Engineer: The target is an exonuclease domain-containing protein from Spirochaetaceae.

Target sequence: MIVINDYLELHNTAECLVVFDLETTGLSAANDRIIEIGAFKIKDGTIIDKLSILVNPHVPVPYYATKVNGITTDMLVGAISDIEGVNKFVTFAKNSIIIAHNVNFDTGFINAYLNRLNRPQLKNRVVDTVKLARKAFPGRKKYSLGIVAGDLGIDVLNAHRAEDDARVCYELYVKCIDQLFGDMK

Starting minibinder: DLIEELRRRIDNFPPTDASDYLEAKEIAQAAFDVAYGDLPEEEKERQGRELLEQFDEVAERARQ

Analyst: All structures and outcomes here are computed predictions, with no affinity measurements behind them.

Engineer: The first step changes binder Tyr21 to His, Asp33 to Glu and Tyr36 to Gly. What happens?

Analyst: The variant is a much poorer predicted binder than the start. In helix 2, Tyr21 lay against target Gly26, Leu27, Tyr64 and Val68, Tyr36 met target Asn104, and Asp33 sat near the target's like-charged Asp128. No reliable placement emerges. Lost aromatic packing is a plausible cause, though the edits can't be separated.

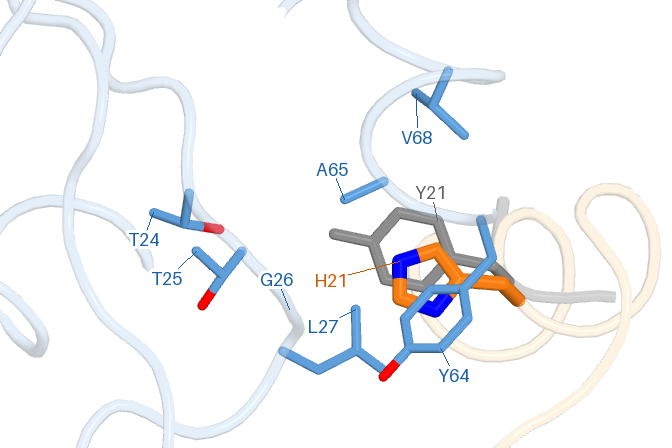
Tyr21 to His near target Leu27, Tyr64 and Val68, with the old side chain gray, the new orange and target residues blue. In every panel, a dashed line is a polar contact in that particular model; a bond that most other predictions lack is treated as absent in the text.

Engineer: What about Ile10 to His, Ala18 to Ile and Asp33 to Leu?

Analyst: That scores far below the start, and its position on the target is uncertain. Ile10, in helix 1, touched target Leu27 and Ser28, while Ala18 touched target Lys67. Polarity beside the leucine or bulk beside the lysine could be responsible.

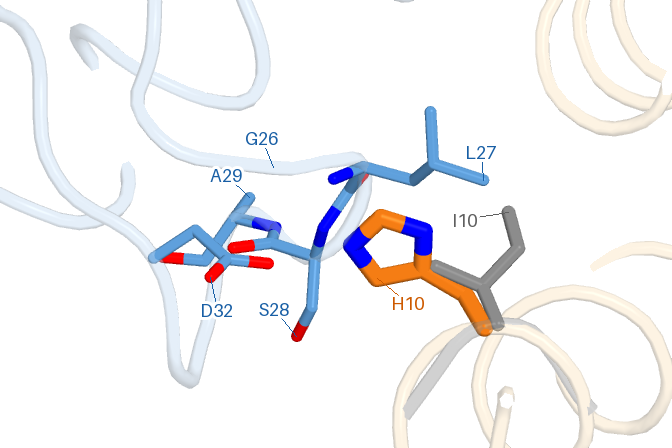
Ile10 to His, overlaid on the earlier pose, near target Leu27 and Ser28.

Engineer: And Ala18 to Phe alone?

Analyst: It badly underperforms the start in silico. Alanine's methyl group fitted against target Lys67, whereas the variant has no dependable docking. This spot in helix 2 probably lacks room for a large side chain.

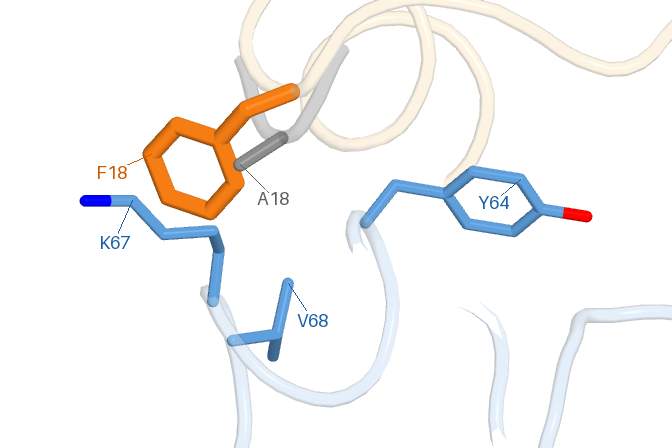
Ala18 to Phe beside target Tyr64, Lys67 and Val68.

Engineer: Next come Ile10 to Tyr, Gln29 to Tyr and Tyr36 to Pro.

Analyst: Together they score far below the start. Tyr10 keeps target Leu27 but loses Ser28. Tyr29 still rests on target Asn102 and Phe105, without glutamine's hydrogen bond to Asn102. Pro36 only grazes the target and may distort helix 2.

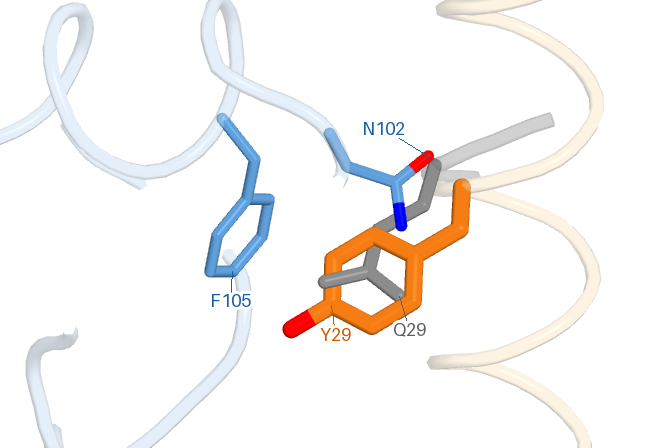
Gln29 to Tyr beside target Asn102 and Phe105.

Engineer: How does Ile10 to Met fare?

Analyst: It is a better predicted binder and becomes the current lead. Methionine keeps target Leu27 and trades Ser28 for Phe105. Its longer, flexible chain seems suited to bridging those two hydrophobic residues.

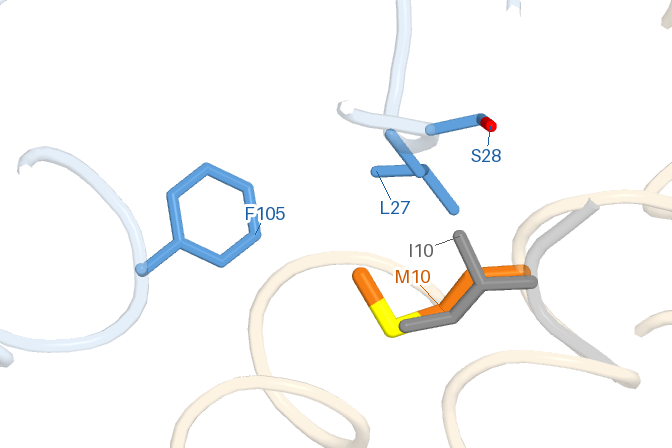
Ile10 to Met with target Leu27, Ser28 and Phe105.

Engineer: On that background, what about Asp11 to Ser, Lys25 to Glu and Phe32 to Ile?

Analyst: This step scores far below the current lead, and the binder sits differently. Asp11's hydrogen bonds to target Ser28 and Asn31 give way to a serine contact with target Tyr64. Position 25 moves from target Leu27 and Phe105 to Val68 and His160, while Ile32 meets target Asn102 and Phe105. The rearrangement obscures each edit's share.

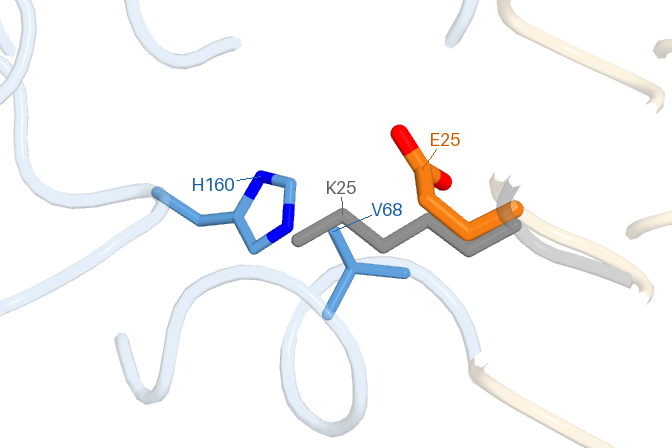
Lys25 to Glu near target Val68 and His160, with the old binder overlaid on the new pose.

Engineer: Asp11 to Tyr, Thr16 to Ile and Asp38 to Gln?

Analyst: They make a much poorer predicted binder, with no trustworthy placement. The binder's loop residues Thr16 and Asp38 hardly reached the target, so disrupting Asp11's hydrogen bonds is the likeliest explanation, though it isn't isolated.

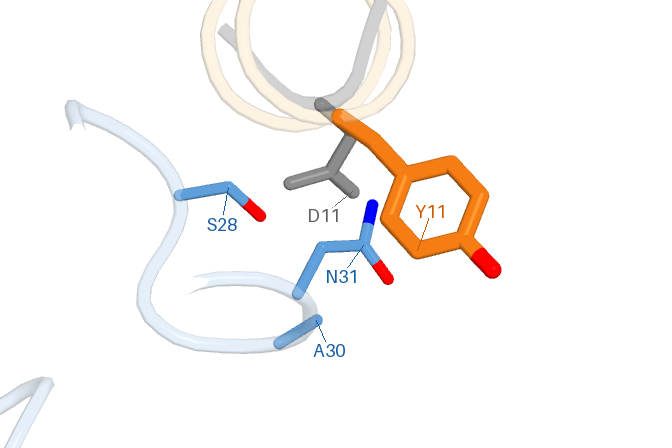
Asp11 to Tyr, overlaid on the earlier pose, near target Ser28 and Asn31.

Engineer: What do Leu22 to Glu, Gln29 to Glu and Gln54 to Arg do?

Analyst: They underperform the current lead in silico by a wide margin. Glu22 inherits leucine's contact with target Val68, putting charge against a nonpolar group, which is probably costly. Glu29 keeps target Asn102 but loses Phe105, which binder Lys25 also leaves. Position 54 makes no lasting contact either way.

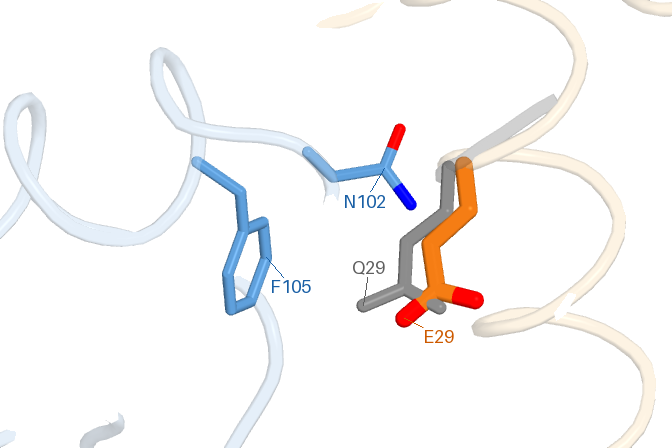
Gln29 to Glu beside target Asn102 and Phe105.

Engineer: And Gln29 to His, Phe32 to Leu and Asp33 to Gln?

Analyst: This combination outperforms the current lead in silico, so all three carry forward with Met10. His29 retains packing against target Asn102 and Phe105 and adds a hydrogen bond to Asn102. Leu32 stays on target Phe105, though Met10 leaves it. Position 33 keeps target Val130 and exchanges a salt bridge with Arg134 for hydrogen bonds to Asn102 and Asp128. A neutral amide plausibly suits that acidic neighbor, but the gain belongs to the set.

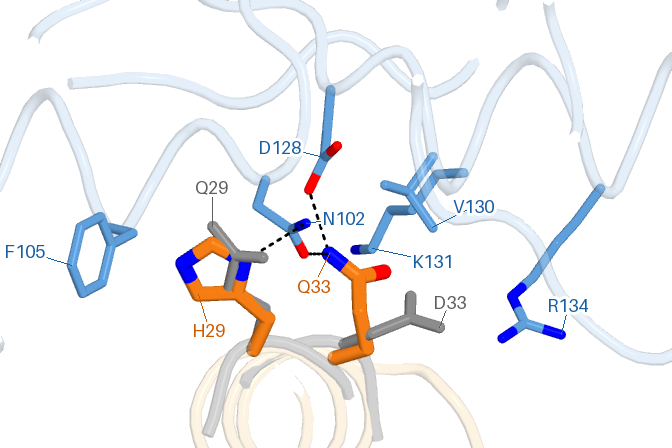
Asp33 to Gln and Gln29 to His near target Asn102, Phe105, Asp128 and Arg134.

Engineer: What follows from Ala24 to Val?

Analyst: A much poorer predicted binder. Alanine only brushed target Leu27, and valine presses against it. However, binder Phe13 loses that leucine, Lys25 loses target Phe105, and His29's hydrogen bond to target Asn102 becomes a backbone one. The branched side chain may wedge neighboring contacts apart.

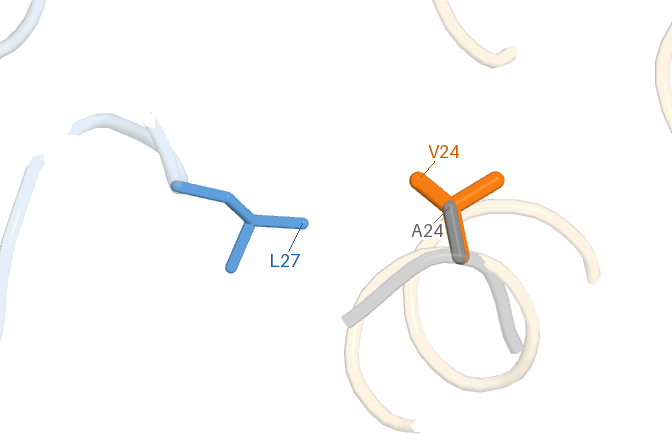
Ala24 to Val beside target Leu27.

Engineer: Ala18 to Pro?

Analyst: It scores about level with the current lead and isn't kept. Proline retains target Lys67 and adds Tyr63 and Tyr64. Its compact ring seems tolerated at the start of helix 2, but the extra contacts bring no clear gain.

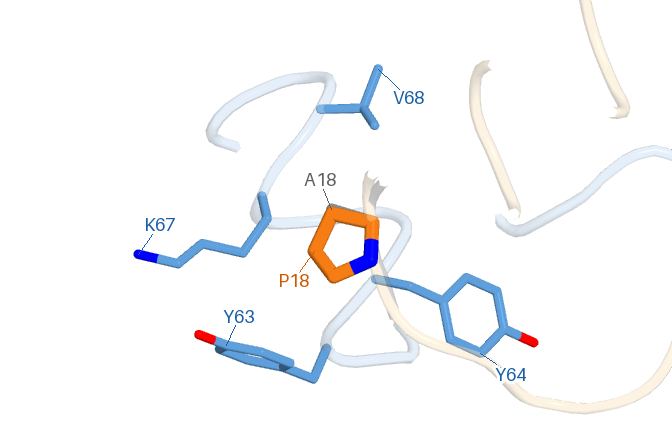
Ala18 to Pro near target Tyr63, Tyr64 and Lys67.

Engineer: Suppose Ala18 to Pro comes with Ala30 to Glu and Glu50 to Ala.

Analyst: That roughly ties in silico, so the current lead stays. Pro18 makes the same contacts as in the previous step, Glu30 just skims target Asn102, and position 50 remains outside the interface.

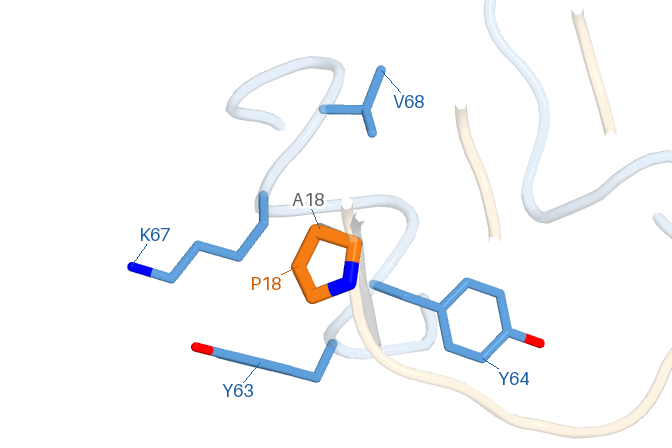
Ala18 to Pro with target Tyr63, Tyr64, Lys67 and Val68.

Engineer: How about Phe13 to Ala, Asp17 to Asn and Ala24 to Gly?

Analyst: The variant scores far below the current lead. Trimming loop residue Phe13 removes its contact with target Leu27, and binder Lys25 slips off target Phe105. Positions 17 and 24 remain marginal contacts. Less hydrophobic cover and a helix loosened by glycine could both contribute.

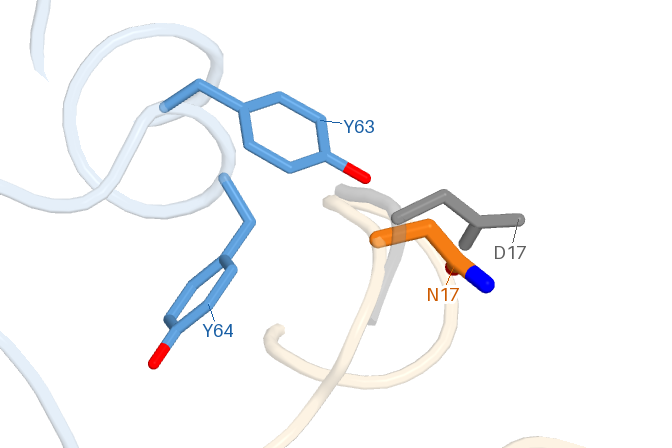
Asp17 to Asn near target Tyr63 and Tyr64.

Engineer: Pro15 to Val, Gln33 to Leu and Phe55 to Thr?

Analyst: These heavily underperform in silico. Leu33 keeps target Val130 but cannot make glutamine's hydrogen bonds. Thr55, in helix 3, loses target Leu27, as do binder Met10 and Phe13. Val15 packing against target Tyr64 and a new salt bridge from binder Glu26 to target Lys142 apparently don't compensate.

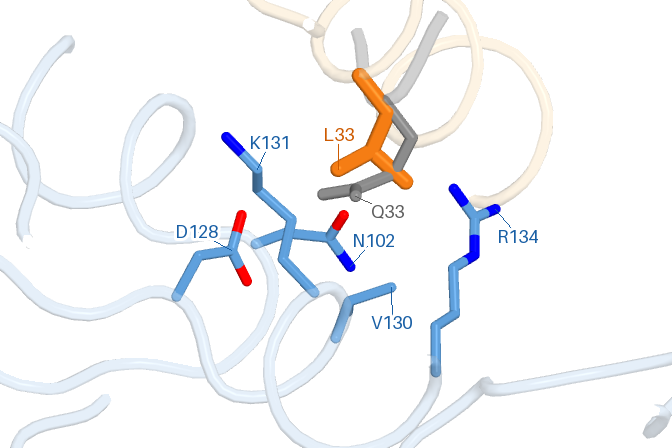
Gln33 to Leu near target Asn102, Asp128 and Val130.

Engineer: What does Glu5 to Gln do?

Analyst: It gives a comparable predicted binder and isn't adopted. Neither side chain at this helix 1 position steadily engages the target.

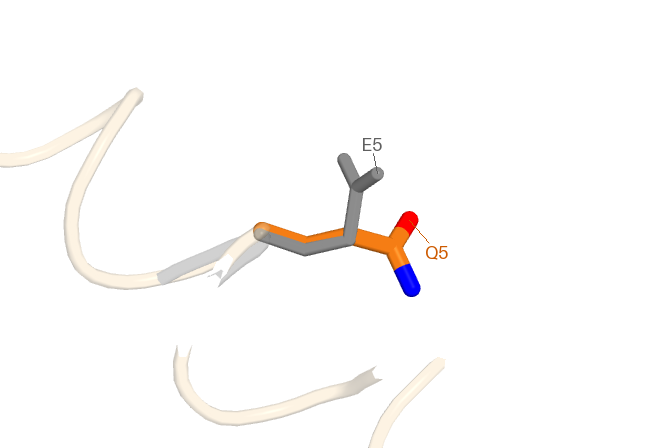
Glu5 to Gln, with no target residue close enough to draw.

Engineer: Then Tyr21 to Thr, Lys25 to Ile and His29 to Val?

Analyst: That is a far poorer predicted binder, with no convincing docking. The original residues formed a ridge along helix 2, spanning target Tyr64, Leu27, Phe105 and Asn102. Shorter, beta-branched replacements may lose that reach and weaken the helix.

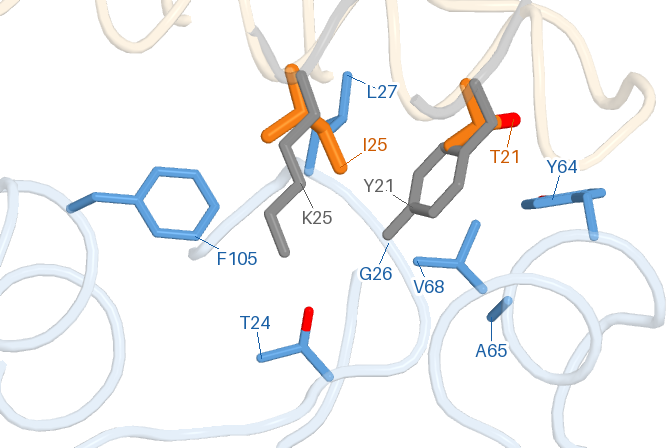
Tyr21 to Thr and Lys25 to Ile, overlaid on the earlier pose, near target Leu27, Tyr64 and Phe105.

Engineer: And Ala18 to Glu, Leu32 to Phe and Gln33 to Arg?

Analyst: They score far below the current lead, leaving the placement unresolved. Phenylalanine fitted against target Phe105 in earlier designs, which points toward the other edits. Glu18 may crowd target Lys67, while Arg33 replaces a hydrogen-bonding amide with positive charge near target Lys131 and Arg134.

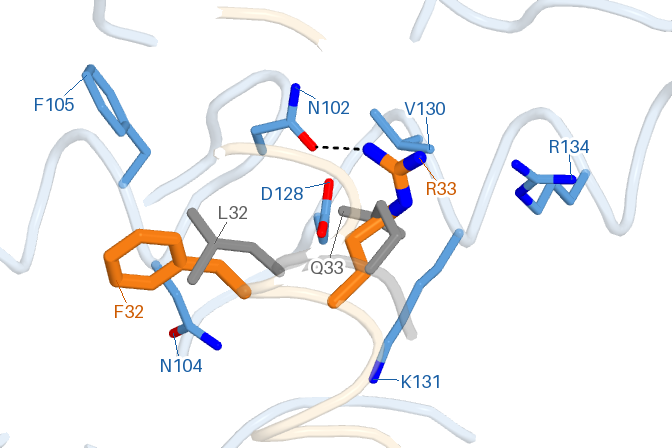
Gln33 to Arg and Leu32 to Phe near target Phe105, Asp128, Lys131 and Arg134.

Engineer: What about Glu4 to Ala?

Analyst: It performs about the same in silico, and the current lead stands. This helix 1 position has no stable target contact before or after.

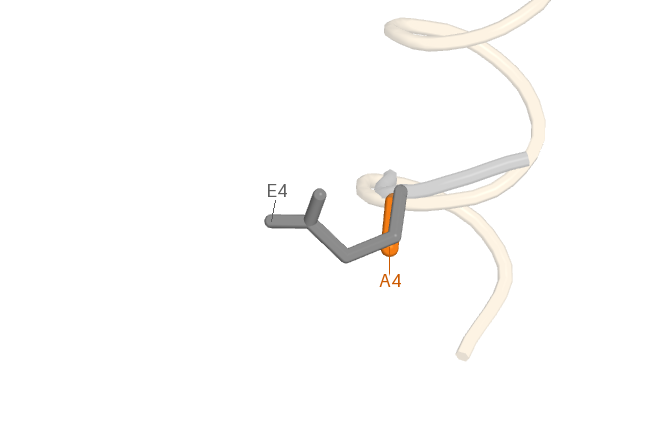
Glu4 to Ala, with no target residue near enough to show.

Engineer: Which design is best overall?

Analyst: The one carrying Ile10 to Met, Gln29 to His, Phe32 to Leu and Asp33 to Gln. It is a far better predicted binder than the start, with a confidently modelled interface.

Final sequence: DLIEELRRRMDNFPPTDASDYLEAKEIAHAALQVAYGDLPEEEKERQGRELLEQFDEVAERARQ

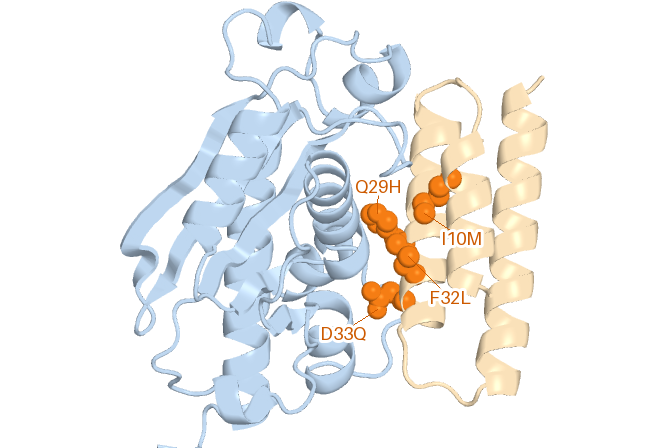
The final complex, with the target pale blue, the binder pale orange and side chains that differ from the start as orange spheres.

Engineer: So what does this target want from a binder?

Analyst: The predictions favor hydrophobic cover over target Leu27, from binder Met10, Phe13, Tyr21, Phe55 and the long chain of Lys25. The aromatic Tyr21 also reaches target Tyr64 and joins nonpolar Leu22 on target Val68. Binder Lys25, His29 and Leu32 cover target Phe105.

Around that core, they favor hydrogen bonds: Asp11 to target Ser28 and Asn31, His29 to target Asn102, and neutral Gln33 to target Asn102 and Asp128. Binder Tyr36 rests on target Asn104 and makes a backbone hydrogen bond with target Lys131.

They also favor compact residues, alanine or proline at binder position 18 and alanine at 24. Phenylalanine at 18 and valine at 24 are the clearest things to avoid. Less certainly, since those edits came in groups, the predictions disfavor shrinking Phe13, Tyr21 or Phe55, replacing Asp11, or placing acidic residues at 22, 25 and 29.